Antibody Fv designs against a Sphingobacteriaceae helix-turn-helix protein

The binder covered a patch of helices and adjoining loops on a helix-turn-helix protein from Sphingobacteriaceae, where valine and leucine side chains lay among polar and charged ones.

Target sequence: MAKKEKKEPIYRIGAILAEQGVKKEVFAGLVGVNSGTVSEWINHKGYPEASRLPKIAEVLNVNRQLLLIETKPKEGKSPAQIKTEEKETR

Starting Fv: VH: QVQLQESGPGLVKPSETLSLTCTVSGFSISKTSWSWIRQPPGKGLEWIGYITNSGRTNFHSPLKSRVTISVDTSKNQFSLKLSSVTAADTAVYYCAKDEIYENIAGRKLVGFDYWGQGTLVTVSS VL: DIQMTQSPSSLSASVGDRVTITCRASENINNFLAWYQQKQGKAPKLLLYAVSVLADGVPSRFSGSGSGTDYTLTISSLQPEDFATYFCQHSYTNQLTFGQGTKLEIK

Here is the predicted structure of the unmutated complex.
């Protein structure tokens, strides 16, 4: 049986389930998918369809944005922007 | 291993208060919420209410004004009082353990995983 | 309050048959749906919760499916010990209600 390739982590569903102590099978039943599908989401081997995100957020009782792994734009300026500002300020 | 057992009078006069106790063994009463459910003879199931581990209660709306549910953690028991009973309150009364789906923002019941054997309470003059 | 309506109210089937029982909610209950088996003179026993999760000790011939307002309990191969009344129950709101029950009789 071929294993699915690991994908870029985008969703923190697995982390939320662990934080909440929620059984995978109960989450799967409430969302309406099988446990294997949830395992794929947890292990970053599959993504939920975007149309499922409202229900997933409702079942987990979190705002939808909390389903995404939080990132921040890189702070500060690019090396090119820094050099431009240094010339301007003298 | 988890066991629930109802106890209390099997006969109650109209206008009086029905009072039942559920004794829990094999599980700490402070760890989850607990429900009372009743079944009139030959009829379906009616949820009466629950009490949470923090002492919060929630009752079936038509019964709310007559129902009290309380917990005695020292005895590992919870109880039901139903005031001003009539013949319509004749039923088998069950206590039950709530199975809770719990997350950071709240708690939601998903079923009743353990039940007492039930006790018939008859309301008769 | 959300009303739960079961269909059929009763049915007869033979050992080995595939049996289905349906439960319809008057509003969306978002998969907060449990099924119970009650044998005559006994307390109900939890069979399934969250639509499809088998309770401990429940044989795999029992399965559940559905979503929204429509849910189904299936017994894949009926056994003599499955003769009972079956109830669905929602817990989506703080007003929990049961279906009226389905009596399963063996021919």
């Amino acid at each position: 049986m071929a294993k699915k390739e690991k994908k870029e982590p985008i969703y923190r569903i697995g982390a939320i389930l662990a934080e909440q102590g929620v059984k995978k099978e109960v989450f799967a039943g409430l969302v309406g998918v099988n446990s294997g599908t949830v395992s794929e989401w947890i292990n970053h081997k599959g993504y939920p369809e975007a149309s499922r995100l409202p229900k997933i957020a409702e079942v987990l009782n979190v705002n939808r944005q909390l389903l995404l792994i939080e990132t921040k734009p890189k702070e500060g300026k690019s090396p090119a922007q820094i050099k431009t500002e240094e010339k301007e300020t003298r | 291993q988890v066991q629930l057992q109802e106890s209390g009078p099997g006969l109650v006069k109209p206008s009086e208060t029905l009072s039942l106790t559920c004794t829990v063994s094999g599980f700490s009463i402070s760890k989850t919420s607990w429900s009372w459910i009743r079944q009139p003879p030959g009829k379906g199931l009616e949820w009466i209410g629950y009490i949470t581990n923090s002492g919060r209660t929630n009752f079936h709306s038509p019964l709310k004004s007559r129902v009290t549910i309380s917990v005695d953690t020292s005895k590992n028991q919870f109880s039901l009082k139903l005031s001003s009973v009539t013949a319509a309150d004749t039923a088998v009364y069950y206590c039950a353990k709530d199975e809770i789906y719990e997350n950071i923002a709240g708690r939601k019941l998903v079923g009743f995983d353990y039940w007492g054997q039930g006790t018939l309470v008859t309301v008769s003059s | 309050d959300i009303q739960m309506t079961q269909s059929p109210s009763s049915l007869s089937a033979s050992v080995g048959d595939r049996v289905t029982i349906t439960c319809r909610a008057s509003e969306n209950i978002n998969n907060f749906l449990a099924w119970y088996q009650q044998k005559q003179g006994k307390a109900p026993k939890l069979l399934l919760y969250a639509v499809s999760v088998l309770a401990d000790g429940v044989p795999s011939r029992f399965s559940g499916s559905g979503s929204g307002t429509d849910y189904t309990l299936t017994i894949s191969s009926l056994q003599p010990e499955d003769f009972a009344t079956y109830f669905c129950q929602h817990s989506y709101t703080n007003q929990l209600t049961f279906g009226q029950g389905t009596k399963l009789e063996i021919k």

All structures and binding changes described here were computed, not observed in experiments. Binder residues are marked heavy or light and numbered sequentially along each chain, not by an antibody scheme. Each mutant was built on the parent sequence, meaning the best design up to that point, and compared with it.

Grafting heavy E99->D and light F32->A onto the starting sequence loosened its predicted grip on the target. Heavy E99 in CDR-H3 had only grazed target K23, while light F32 in CDR-L1 had rested against target L30. The mutant could not be placed on the target with confidence. Removing a ring from beside a leucine was a plausible cost, though the shorter acid may also have contributed.

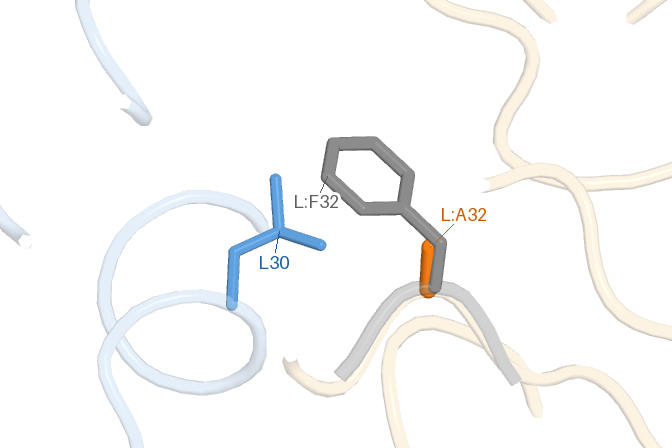
Light F32->A is shown beside target L30, with the old side chain gray, the new one orange and the target blue. Only one of the repeated predictions is pictured each time, with dashes for its possible hydrogen bonds; the text follows the consensus of the predictions, so the two can differ.

Between the parent sequence and the mutant with heavy N103->S and light N30->K, neither was clearly the better predicted binder. Heavy N103 had leaned on target Q20 and hydrogen-bonded to the backbone of target V59, whereas serine made only glancing contact. Light K30 replaced a hydrogen bond to target E58 with a salt bridge, and its backbone bonded to target K55. Loss and gain may have cancelled, and neither swap was kept.

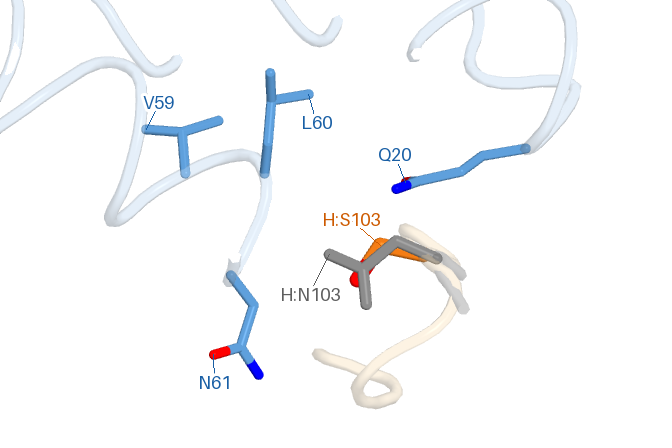
Heavy N103->S is shown with target Q20, V59, L60 and N61.

Heavy E102->M with light A50->Q was worth a look because it impaired modelled binding. Heavy E102 had scarcely reached target Q20 and V22, but light A50 in CDR-L2 had sat against target G29 and L30. No reliable pose emerged, so crowding by the longer glutamine remained an inference.

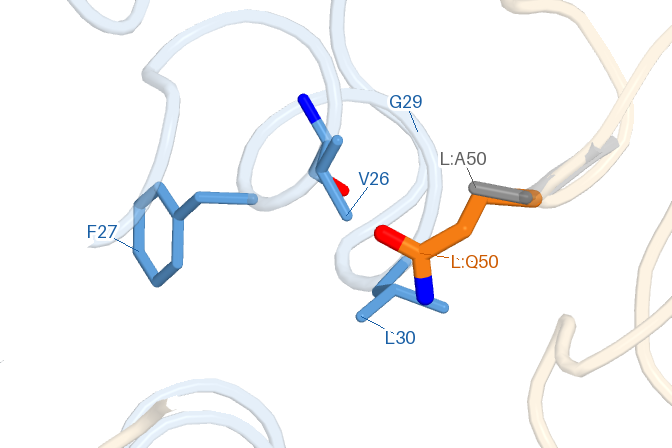
Light A50->Q is laid onto the earlier pose, beside target V26, F27, G29 and L30.

The mutant with light N30->V and light F32->M was predicted to be affinity-lowering. Valine's side chain could not make the hydrogen bond that light N30 had offered target E58, and methionine lacked the flat ring that had covered target L30. Either change could have mattered, and the complex was too uncertain to tell.

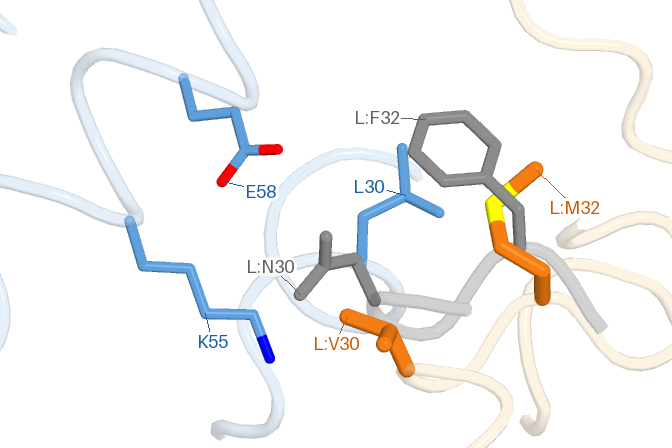
Light N30->V and light F32->M appear with target L30, K55 and E58.

Putting light F32->K and light V53->A into the parent sequence weakened its computed hold. The first swap brought a charge to a position facing hydrophobic target L30, and the second trimmed a side chain that had touched target E25. Lost packing was a likely cause, although no dependable pose was available. The starting sequence remained the parent.

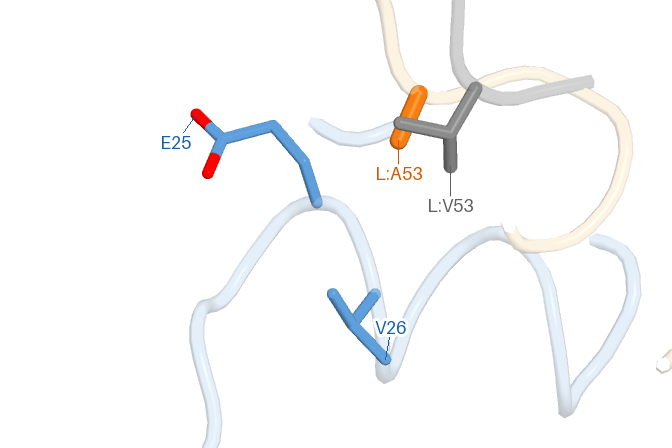
Light V53->A is shown with target E25 and V26.

Of the parent sequence and the heavy Y101->P mutant, the mutant was by far the better predicted binder, and it became the new parent. The tyrosine had lain across target V22, V26, L30 and V59 and bonded to the backbone of that last valine, yet proline only brushed target V22. Heavy N103 moved its hydrogen bond from the backbone of target V59 to that of target Q20, and light Y92 settled against target E58. These contacts did not account for so large a gain. Proline restricts the backbone and may have held CDR-H3 in a favorable shape.

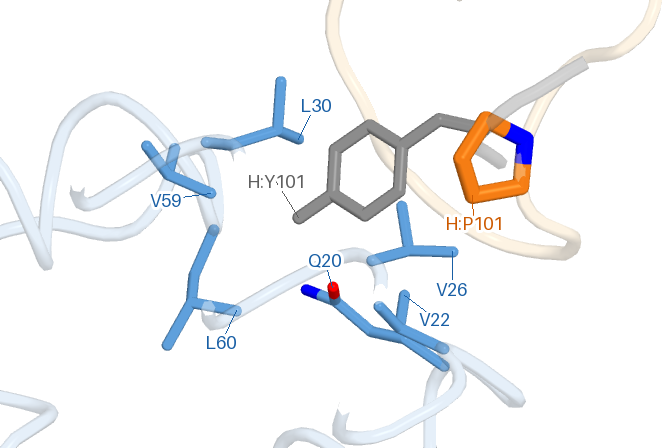
Heavy Y101->P appears among target Q20, V22, V26, L30, V59 and L60.

Light F32->Y with light Y92->W deserved attention because it greatly improved predicted binding. Light Y32 kept the contact with target L30 and also reached target E58, packing against it and forming a hydrogen bond, as its added hydroxyl would allow. Light W92 in CDR-L3 gave up the old hydrogen bond to that glutamate but still lay against it. Salt bridges also appeared from heavy E99 to target K23 and from heavy K108 to target E58. Neither swap could be credited alone, and both were carried forward.

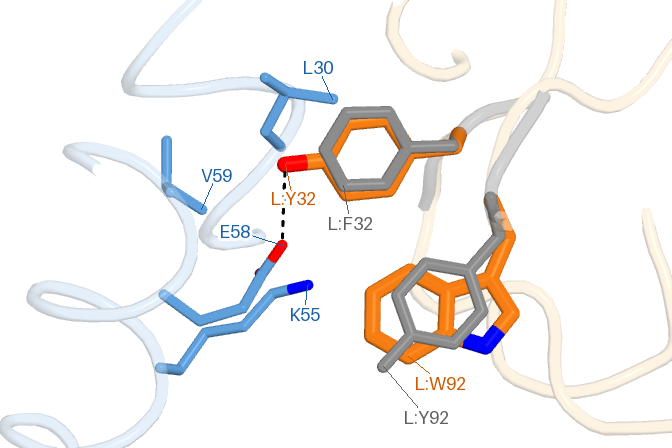
Light F32->Y and light Y92->W are shown with target L30, K55, E58 and V59.

Heavy P101->V was computed to be strongly affinity-lowering. In this parent the proline rested on target G21, whereas valine met target V22. Heavy N103 traded its hydrogen bond to the target Q20 backbone for one to target N61. Heavy E99 lost its salt bridge to target K23, and the heavy A105 backbone lost its bond to target N61. Changes spread along the loop in this way fitted the idea that proline positioned its neighbors.

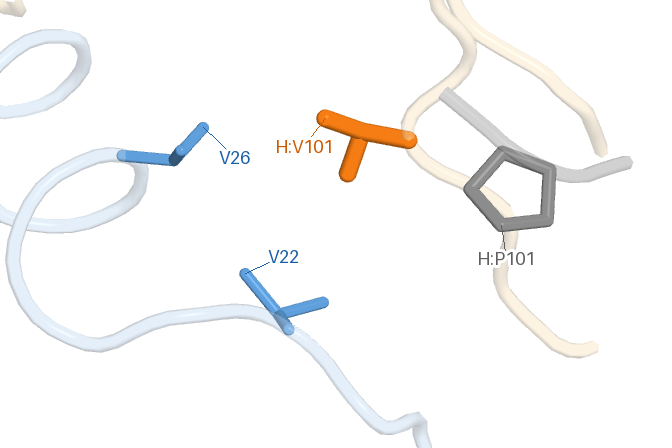
Heavy P101->V is shown near target V22 and V26, with the old binder laid onto the new pose.

Grafting light V53->K onto the parent sequence greatly loosened its modelled grip. The valine had sat against target E25, so a lysine might have been expected to pair with that acid, but no trustworthy pose resulted. The position may have needed compact packing more than an opposite charge.

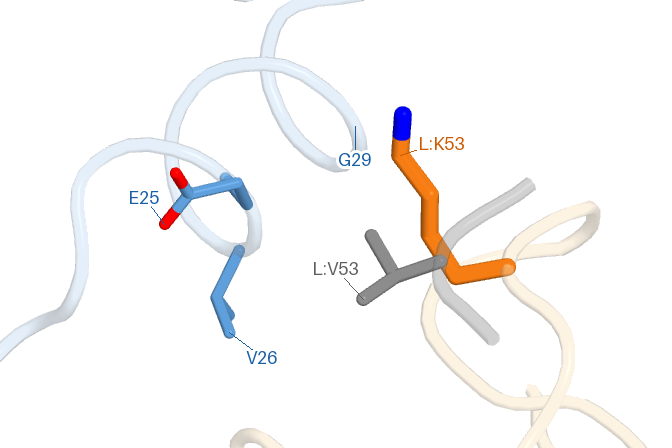
Light V53->K appears with target E25, V26 and G29.

Of the parent sequence and the mutant with heavy K108->R and light N30->T, neither stood out in predicted binding. Arginine preserved the salt bridge to target E58. Light N30 by now bonded to target K55 through its own backbone, and threonine retained that bond while adding another to the same lysine. Both swaps seemed to fill the existing roles, and the parent stayed unchanged.

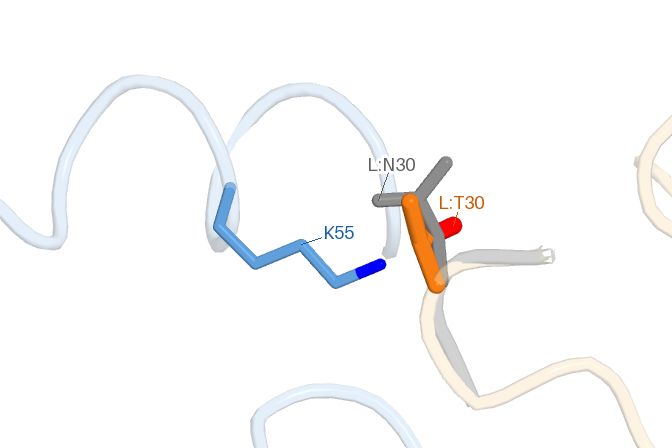
Light N30->T is shown beside target K55.

Light N30->Q with light A50->W was of interest because it severely impaired computed binding. The mutant's placement was uncertain. Glutamine could in principle have kept the backbone bond to target K55, so suspicion fell more on the tryptophan, which probably lacked room where alanine had fitted against target G29 and L30. Neither swap was tried alone.

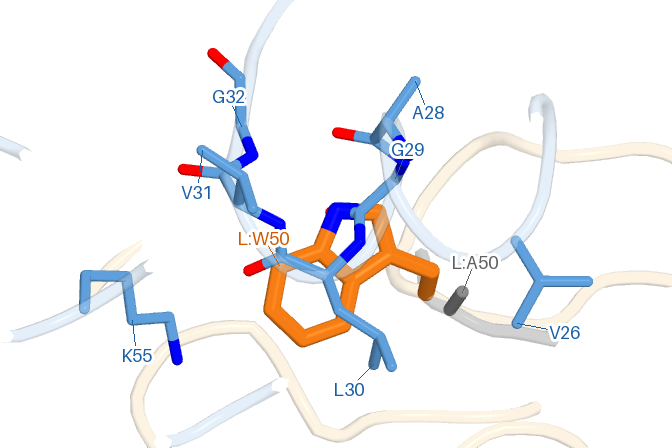
Light A50->W is laid onto the earlier pose, among target residues including V26, G29, L30 and K55.

The mutant with heavy P101->R and light W92->Y was predicted to have much lower affinity. Arginine replaced the proline's contact with target G21 and put a positive charge near target K23, where repulsion was likely. Light Y92 regained its hydrogen bond to target E58, but light Y32 lost both its bond and its packing there. The damage could have come from either site.

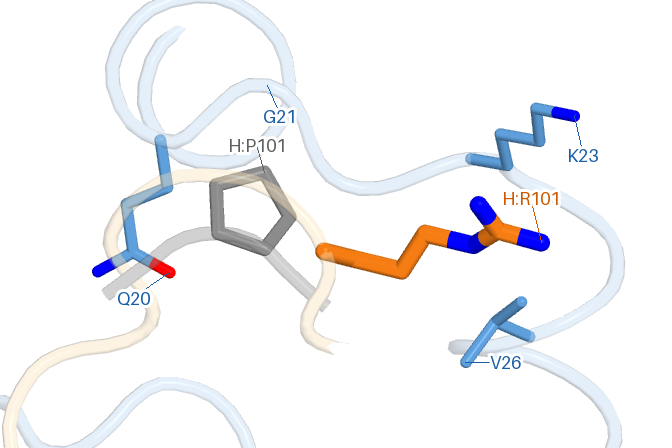
Heavy P101->R is shown with target Q20, G21, K23 and V26.

Introducing light Y49->W weakened the parent sequence's predicted hold. This framework position touched target V26 with either ring, and heavy V110 gained contact with the same valine. However, heavy N103 lost its packing and hydrogen bond at target Q20. The larger ring may have disturbed the fit some distance away.

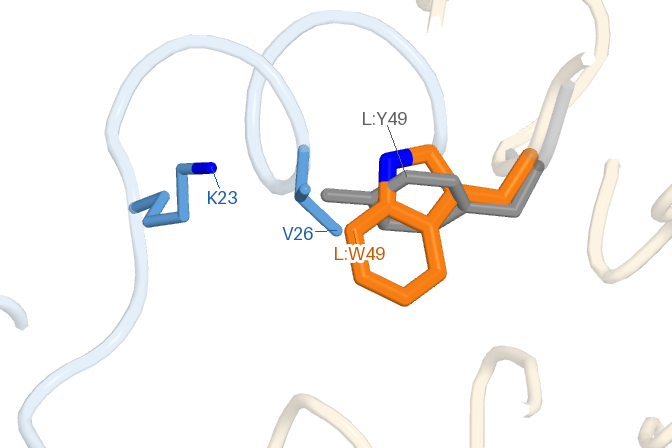
Light Y49->W appears with target K23 and V26.

Between the parent sequence and the mutant with light Y49->F and light V53->I, the parent was much the better modelled binder. The new side chains still met target V26 and E25 respectively, and heavy V110 reached target L30. Yet heavy E99 lost its salt bridge to target K23, and light Y32 let go of target E58. Conservative swaps thus appeared to keep local packing at the expense of polar contacts elsewhere, with the share of each unknown.

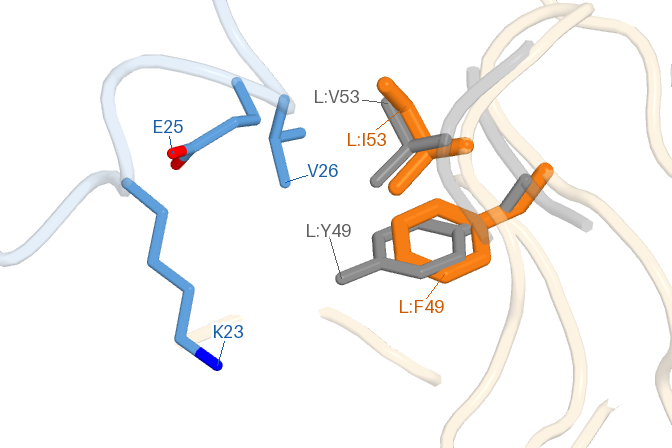
Light V53->I and light Y49->F are shown with target K23, E25 and V26.

Heavy I100->S with light N30->H was worth a look because it improved predicted binding. The isoleucine had touched target V22, while serine made no lasting contact, and histidine kept the backbone bond to target K55. The gains lay further along CDR-H3, where heavy R107 settled onto target V22 and L60 and the heavy G106 backbone bonded to target N61, as heavy N103 left target Q20. Removing the isoleucine may have made room for this arrangement, though the histidine's part was not separated. Both swaps entered the parent sequence.

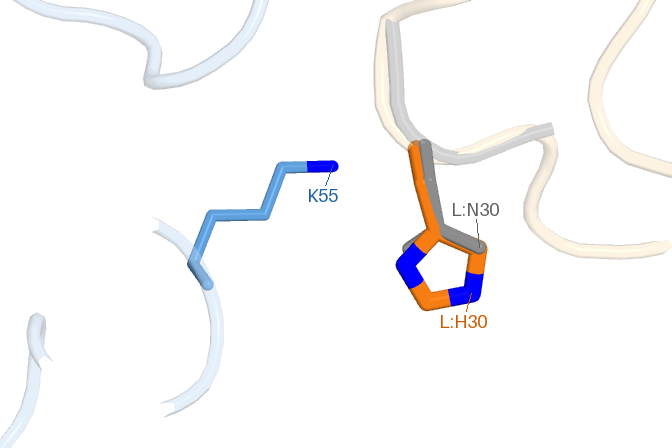
Light N30->H is shown beside target K55.

Heavy K108->Y was modelled as strongly affinity-lowering. The lysine had formed a salt bridge with target E58, and the neutral tyrosine found no stable partner. The binder shifted, losing the backbone bonds from heavy A105 and G106 to target N61 and the hydrogen bond from heavy R107 to target Q20. Since arginine had been tolerated here earlier, a positive charge probably anchored this end of the loop.

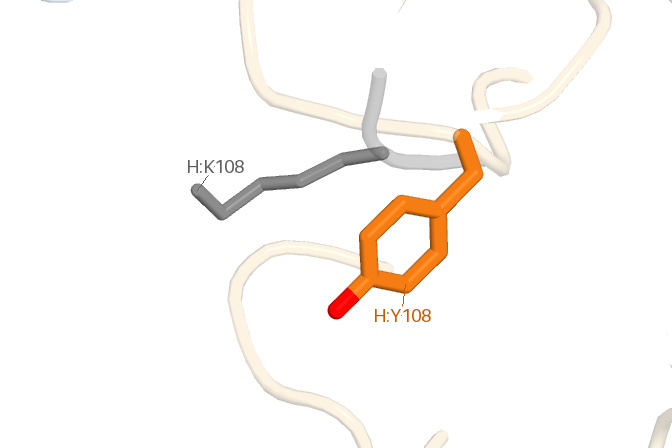
Heavy K108->Y is shown with the old binder laid onto the new pose and no target residue near enough to draw.

Grafting heavy G106->Q and heavy R107->V onto the parent sequence loosened its computed grip. The glycine backbone had bonded to target N61, and the arginine had bonded to target Q20 while lying along target V22, V59 and L60. Neither replacement stayed in touch with the target, although heavy N103 returned to target Q20. Valine probably lacked the reach, and glutamine may have resisted a turn that glycine allowed. The pair was not kept.

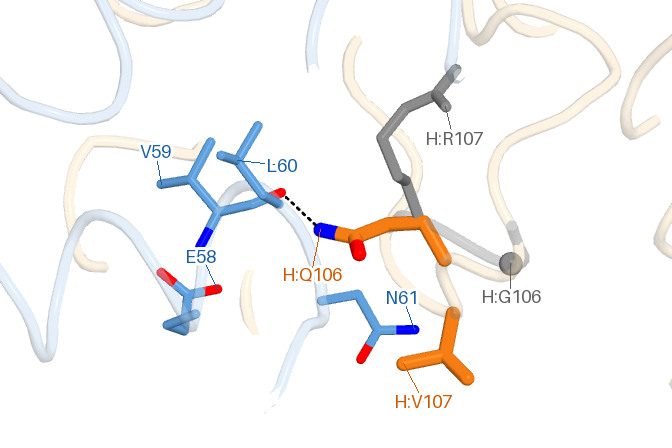
Heavy R107->V and heavy G106->Q are shown near target E58, V59, L60 and N61, with the old binder laid onto the new pose.

The best design overall carried heavy I100->S and Y101->P with light N30->H, F32->Y and Y92->W. It was predicted to bind far better than the start, and its interface was modelled with confidence.

Final Fv: VH: QVQLQESGPGLVKPSETLSLTCTVSGFSISKTSWSWIRQPPGKGLEWIGYITNSGRTNFHSPLKSRVTISVDTSKNQFSLKLSSVTAADTAVYYCAKDESPENIAGRKLVGFDYWGQGTLVTVSS VL: DIQMTQSPSSLSASVGDRVTITCRASENIHNYLAWYQQKQGKAPKLLLYAVSVLADGVPSRFSGSGSGTDYTLTISSLQPEDFATYFCQHSWTNQLTFGQGTKLEIK

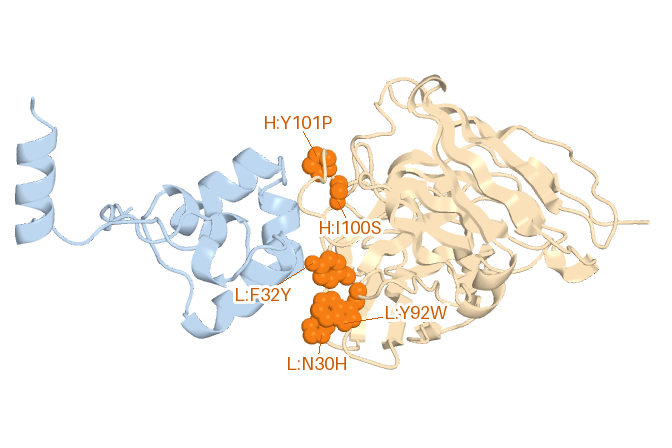
The whole final complex is shown with the target pale blue, the binder pale orange and the side chains that differ from the start as orange spheres.

On the light chain, the predictions favored aromatic rings around target L30 and E58, with light Y32 supplying a hydrogen bond and light W92 packing alongside. Light N31, never varied, bonded to the backbone of target G29 and L30. The helix spanning target E25 to L30 was best matched by small light A50, compact light V53 and tyrosine at light 49. Light 30, which came to bond through its backbone, appeared more tolerant.

On the heavy chain, they favored proline at 101, an acid at 99 facing target K23 and a positive charge at 108 facing target E58. Small heavy A105 and G106 offered their backbones to target N61, and the long heavy R107 covered target V22, V59 and L60 in a loop with serine at heavy 100. The predictions argued against replacing the proline, removing the charge at heavy 108, or placing lysine at light 53 or tryptophan at light 49. Paired swaps also cautioned against bulk at light 50, loss of the ring at light 32, replacement of heavy G106 and R107, and even mild changes to light 49 and 53 together.